Mutating a minibinder against a Panacea domain protein

The target is an antitoxin SocA-like Panacea domain-containing protein from Rhodobacterales.

Target sequence: MSAQTIADDVLKLAKRRRLALTPMQLMKLVYIAYGWHLAMQGSKLFNERIEAWKYGPVIPDLYQATKHFGGSAIPAHLIANAPTSHPELEAFLDSIVENYGKYSGVALSNLTHRAGTPWHRVYRPNVLNIEIPDEFIREHYQQGLDARRATAAAN

Starting binder: SMSFEDKVEFYLKEMEENGNLGRPEKLIEFAKKLIKEDEEEEDEENDPEKPFFEEFKKDLKIYKEVKKIMKKKKLNQ

Here is the predicted structure of the unmutated complex.
Amino acid sequence: MSAQTIADDVLKLAKRRRLALTPMQLMKLVYIAYGWHLAMQGSKLFNERIEAWKYGPVIPDLYQATKHFGGSAIPAHLIANAPTSHPELEAFLDSIVENYGKYSGVALSNLTHRAGTPWHRVYRPNVLNIEIPDEFIREHYQQGLDARRATAAAN
Amino acid sequence: SMSFEDKVEFYLKEMEENGNLGRPEKLIEFAKKLIKEDEEEEDEENDPEKPFFEEFKKDLKIYKEVKKIMKKKKLNQ
Repeated sequence: MSAQTIADDVLKLAKRRRLALTPMQLMKLVYIAYGWHLAMQGSKLFNERIEAWKYGPVIPDLYQATKHFGGSAIPAHLIANAPTSHPELEAFLDSIVENYGKYSGVALSNLTHRAGTPWHRVYRPNVLNIEIPDEFIREHYQQGLDARRATAAAN
Repeated sequence: SMSFEDKVEFYLKEMEENGNLGRPEKLIEFAKKLIKEDEEEEDEENDPEKPFFEEFKKDLKIYKEVKKIMKKKKLNQ
């Protein structure tokens, strides 16, 4: 799966929930989906690079595909006649949209900027093309998964 | 797409009902910090991530209005 294919599914699922996503919102949702998938399934959702930019984690290939929309909402799809996603993947992406799709771009950016996040650990001002290691991403989202499991066990 | 007023109402409701968004004061401070560094110069060389800069400016305006409405309605923190 490419990052753009994942992003297109996210846009379709968001539209079903009456959410119009901006490039920033879409970028952060795709990154967050990547992080949870890596922790939960142990595999990459896509193979494109993820970099630490000023406004948070960015997939450069997806940025290039979406930057011309500016700060405005993206249409319902990026890819004409995109293939239907596998049902399990669609259900997973739908849960990401459900949990995170209502947050603004600023709020999602803020979430990824906090101390201890993968972005925060690697980001340096005025340094271009800093890759965020998958190990940092997996570790961060694994901590989130462990916390959810501990809460469920206590109930 | 949602208008400015519709977005203000949307985020105000989410804050009042669910608490899913961060406090507007914190998000305003965060956005100002990132945009302020780019606003020190007036030349045509803007933030290289211009789409994200533009979105931050839009969201900042929305959160400032949300904060004003909360103060009027005594929805203070």

All structures and binding outcomes here are predicted, not measured.

1. With E14H/P48K/D59E/K67Y, the binder is expected to bind more tightly, and this becomes the baseline. In helix 1, H14 settles against target K102, which the glutamate only grazed. Loop residue K48 gains packing on target W53 and a backbone hydrogen bond to target Y63. In helix 3, E59 stays on target V106 but loses the aspartate's hydrogen bonds, while Y67 makes no lasting contact. The added packing may explain the gain.

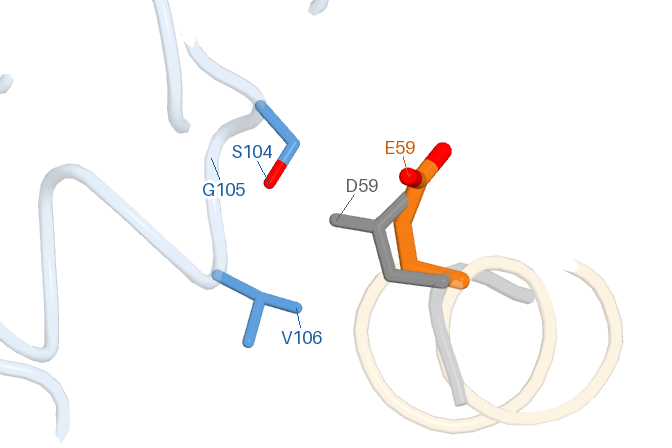
D59E beside target S104, G105 and V106, with the old side chain gray, the new one orange and target residues blue. In every panel, a dashed line is a polar contact in that particular model; the text follows the consensus of the predictions, so the two can differ.

2. Versus the baseline, F10R/I35V/E49I/F56I is probably a much weaker binder. R10 gives up the ring's packing on target K102, and I56, in helix 3, no longer reaches target S109. Loop residue E49 lay against target W53, K54 and Y55, hydrogen-bonding to their stretch of backbone. Isoleucine's side chain cannot form such bonds, and it loses contact, as does the already marginal position 35.

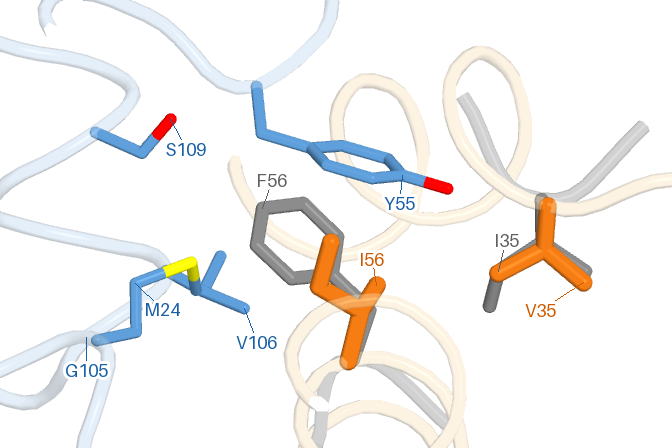
F56I and I35V with target M24, Y55, V106 and S109.

3. Mutant N18T/F30I/K48S/E55V has sharply diminished predicted binding and no reliable placement on the target. In the baseline, F30 of helix 2 covers target V106, S109, N110 and H113, while E55 of helix 3 hydrogen-bonds to target T22 and the M24 backbone. Both become β-branched residues, which suit helices poorly, although the changes at binder positions 18 and 48 could also contribute.

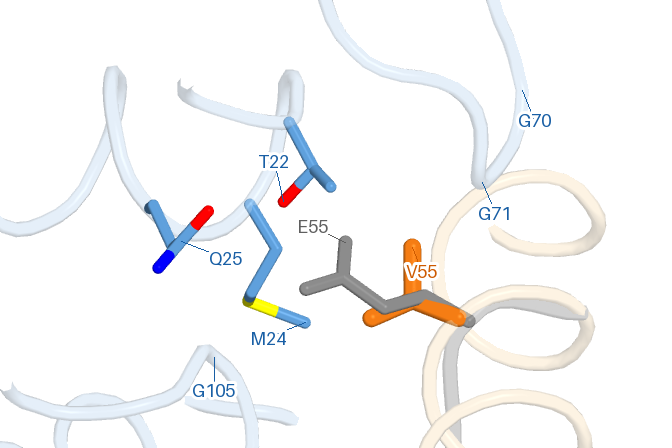
E55V near target T22, M24 and G71.

4. With Y11W/E49V/F53R/E55R, the binder is expected to bind far less tightly, and its position is uncertain. Y11, which rested on target S104, grows bulkier, and the acidic binder side chains at 49 and 55 disappear. Two new arginines may also be unwelcome on a surface bearing target K54 and K67.

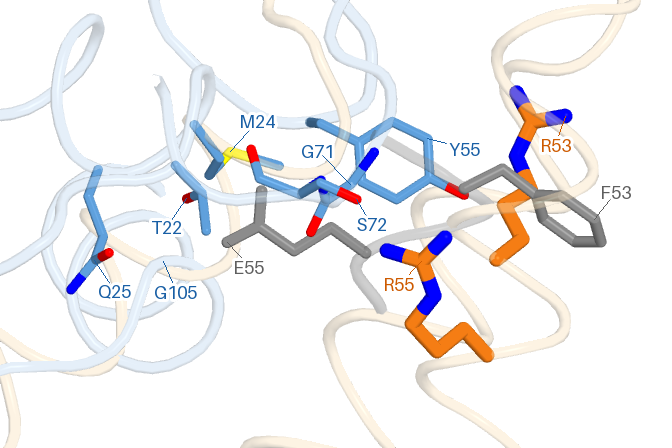
E55R and F53R, laid onto the earlier design's pose, near target T22, M24 and Y55.

5. Versus the baseline, L27F/F30N/E37Q/E55D is probably much weaker, with no dependable docking. Helix 2 had presented L27 and F30 to the patch around target V106, and a small, polar asparagine is unlikely to replace the ring there. D55 retains its charge but may be too short to reach target T22 and M24 as glutamate did.

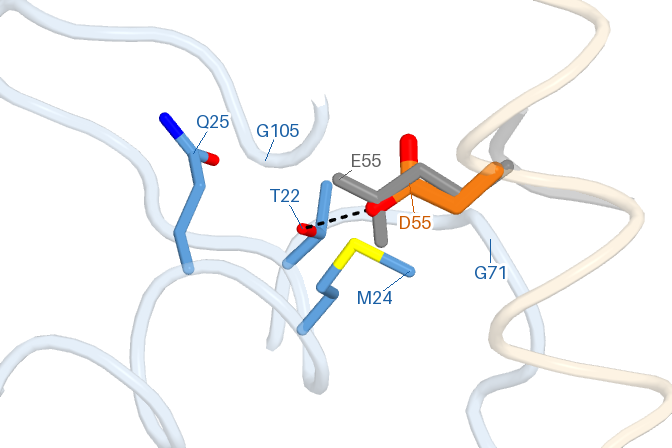
E55D near target T22, M24 and Q25.

6. Mutant N18W/K48I/E49L/P51I shows a steep fall in predicted binding, again without a settled complex. The mutations replace the binder residues touching target Y103, W53, K54 and Y63 with large hydrophobic ones. Losing P51, at the start of helix 3, together with E49 may distort the turn out of the loop.

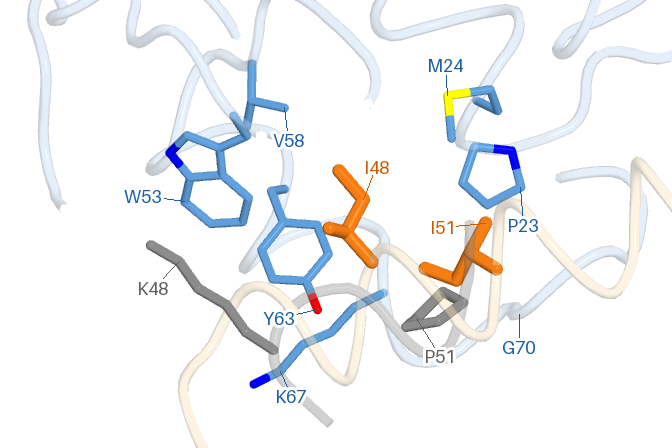
P51I and K48I near target W53, Y63, K67 and G70.

7. With E49D/P51R/F53M/E55N, the binder is expected to bind less tightly. The shorter D49 keeps only its packing on target Y55, and N55 still hydrogen-bonds to target T22 but leaves M24. R51 gains a hydrogen bond to the target K67 backbone and M53 meets target Y55, apparently too little to compensate.

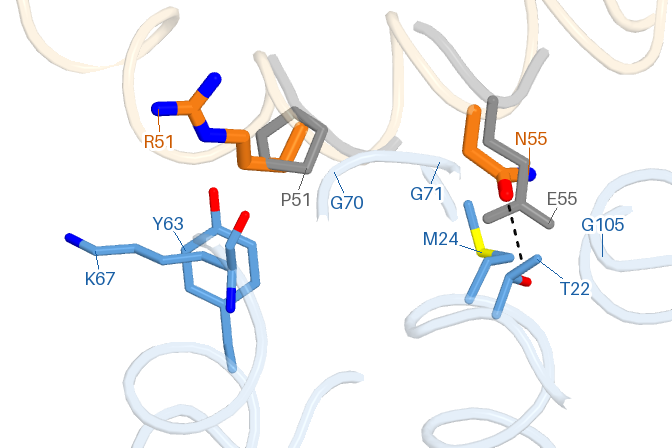
E55N and P51R with target T22, M24, Y63 and K67.

8. Versus the baseline, F10M/E49H/F56W/K58N is probably far weaker. M10 leaves target K102, H49 abandons target W53, K54 and Y55, and N58 loses the lysine's hydrogen bond to target S72. W56 touches the same residues as the phenylalanine, so the contacts point more toward the other mutations, without clearing tryptophan.

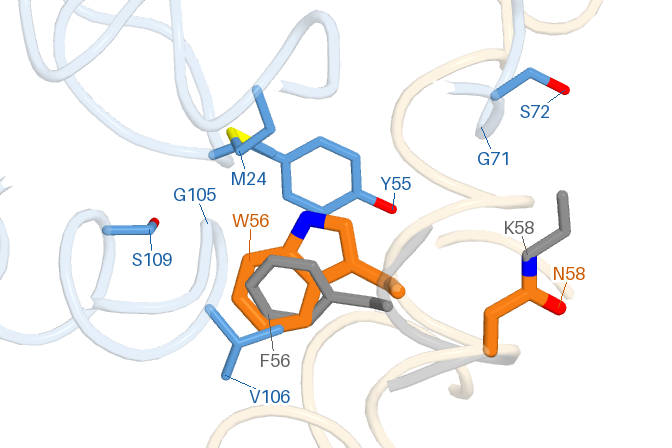
F56W and K58N with target M24, Y55, S72, V106 and S109.

9. Mutant K48P/K50E/E59D/Y67K has reduced predicted binding. It undoes much of step 1. P48 keeps the backbone hydrogen bond to target Y63 but loses target W53, while D59 regains a hydrogen bond to the target V106 backbone. This hints that the lysine's packing is useful, though K50E, which removes a faint contact with target Y63, confounds the comparison.

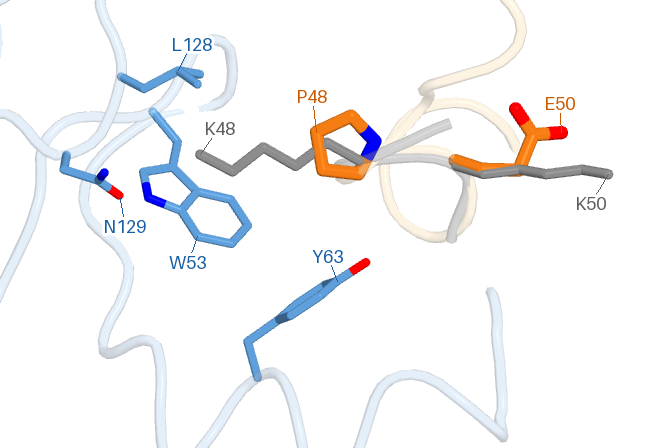
K48P and K50E near target W53, Y63 and N129.

10. With H14F/E41Q/F52L/K58L, the binder is expected to bind much less tightly. In helix 3, F52 fills a largely hydrophobic site formed by target P23, M24, Y55, V58 and Y63, and the smaller leucine misses P23 and V58. Neutral Q41 forfeits the loop's salt bridge to target K54, and L58 cannot hydrogen-bond to target S72. These losses seem to outweigh the new packing of F14 on target Y103.

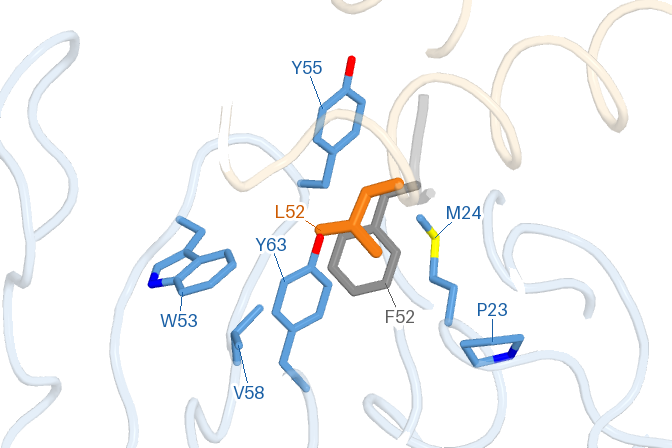
F52L among target P23, M24, Y55, V58 and Y63.

11. Versus the baseline, R23K/K26I/D47N/F53L is probably the stronger binder, and it is carried forward. K23 and N47 make no persistent contact, I26 only brushes target N110, and L53 is as marginal against target Y55 as its predecessor. Elsewhere, binder L21 gains target A107 and binder P51 loosens from target Y63. The contacts offer no clear explanation.

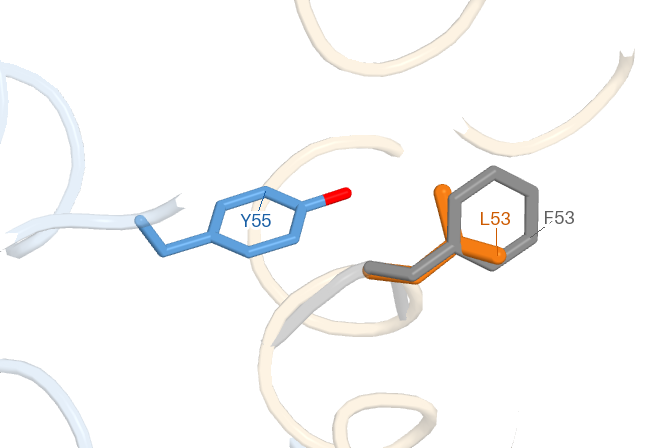
F53L beside target Y55.

12. Mutant L12K/P24V/E55L has enhanced predicted binding and becomes the baseline. L55 gives up the glutamate's hydrogen bonds but packs on target T22, M24 and G71, so an acid is not essential here. Leucine may combine reach and helix compatibility better than the earlier substitutes. K12 and V24 stay off the target but could affect the fold: binder F10 and H14 gain packing, while binder N18 and L21 withdraw.

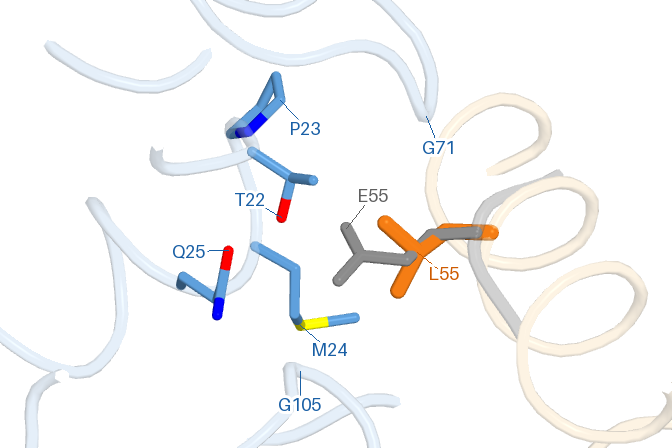
E55L with target T22, M24 and G71.

13. With F30M/K48Y/P51D, the binder is expected to bind far less tightly. The flexible M30 retains target V106, S109 and N110 but loses H113, a natural partner for an aromatic ring. Y48 loses both target W53 and the backbone bond to target Y63. A new hydrogen bond from D51 to that same tyrosine does not appear to make up for this.

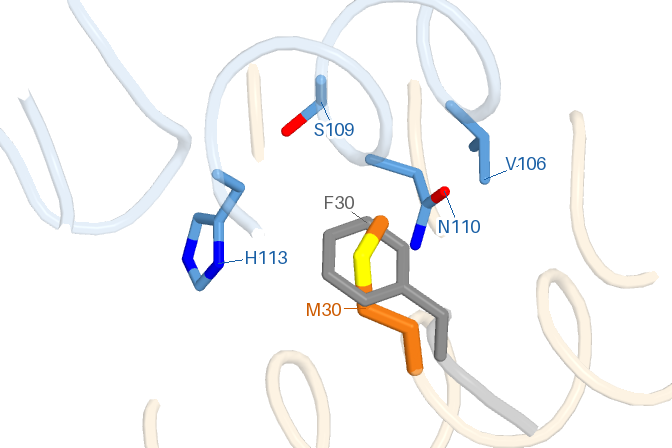
F30M with target V106, S109, N110 and H113.

14. Versus the baseline, Y11K/H14E/L27F is probably the weaker binder. Helix 1 loosens: K11 only skims target S104, E14 loses the packing on target K102 and Y103, and binder F10 also lets go. Even beside a lysine, then, an acid need not beat a ring. F27 keeps the leucine's partners but may crowd binder F30, which slips off target V106.

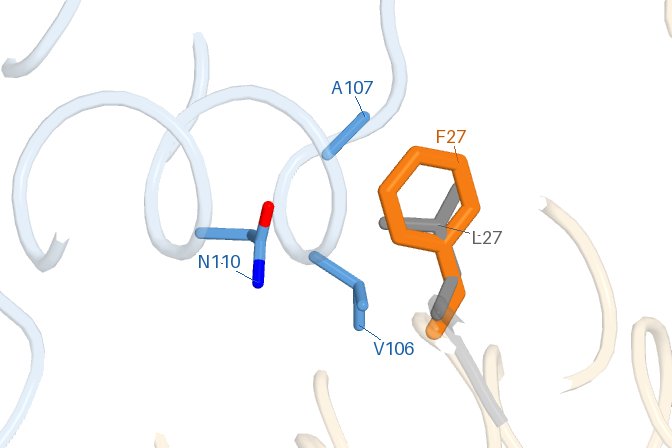
L27F with target V106, A107 and N110.

15. Mutant H14R/L27F/D38E/F52N has greatly diminished predicted binding and no convincing bound arrangement. N52 offers a polar amide to the hydrophobic site around target M24, a plausible cause. The mutant also lengthens D38 of helix 2, which formed a salt bridge with target K54 and a hydrogen bond with target Y55, and places a positive R14 near target K102.

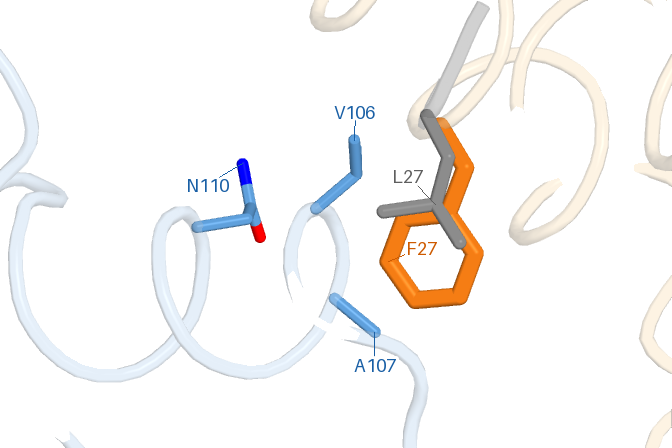
L27F near target V106, A107 and N110.

16. With F30L/D38L/E49A, the binder is expected to bind much less tightly. L30 falls short of target S109 and H113, L38 loses the aspartate's polar bonds and leaves the interface, and A49 touches only target Y55. Binder E44 and E45 find new contacts, but these seemingly cannot replace the ring and the two acids.

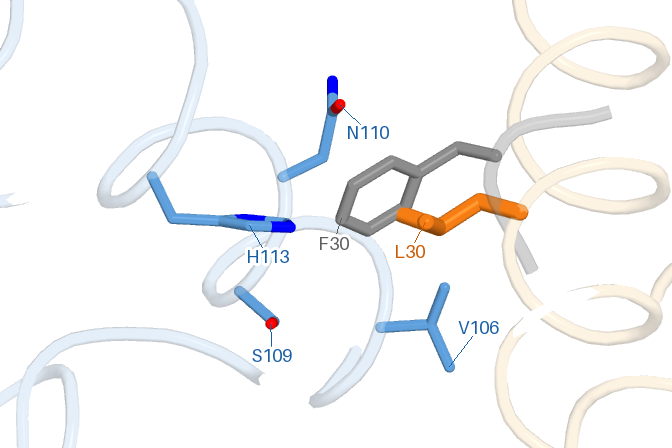
F30L with target V106, S109, N110 and H113.

The best design is that of step 12, combining the mutations of steps 1, 11 and 12. It has a confidently modelled interface and is predicted to bind far better than the starting binder.

Final binder: SMSFEDKVEFYKKHMEENGNLGKVEILIEFAKKLIKEDEEEEDEENNKEKPFLELFKKELKIYKEVYKIMKKKKLNQ

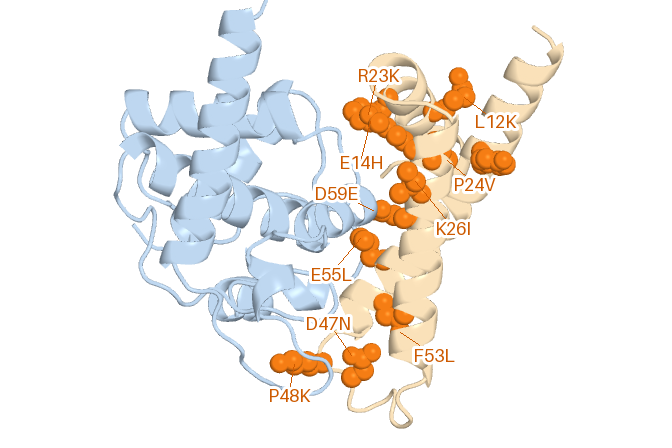
The final complex, with the target pale blue, the binder pale orange and side chains that differ from the start as orange spheres.

Because mutations always came in groups, the preferences at single positions are inferences. The predictions favor phenylalanine at binder position 30, against target V106, S109, N110 and H113, and at 52 and 56, against target M24 and Y55. Leucine suits position 27, on target V106 and A107, and position 55, on target T22 and M24.

Around target K54 and Y55, they favor the binder's acidic D38, E41 and E49, with K48 lying on target W53. Binder rings F10, Y11 and H14 cover target K102 to S104. Binder E59 and Y63 add hydrogen bonds to target S104, and in the final model E59 also reaches the target backbone at G105 and V106.

The changes to avoid are replacing the central phenylalanines, neutralizing the acids near target K54, substituting binder E49 or P51, and exchanging the helix 1 rings for charged side chains. Every variant containing one of these is predicted to bind more weakly than its baseline.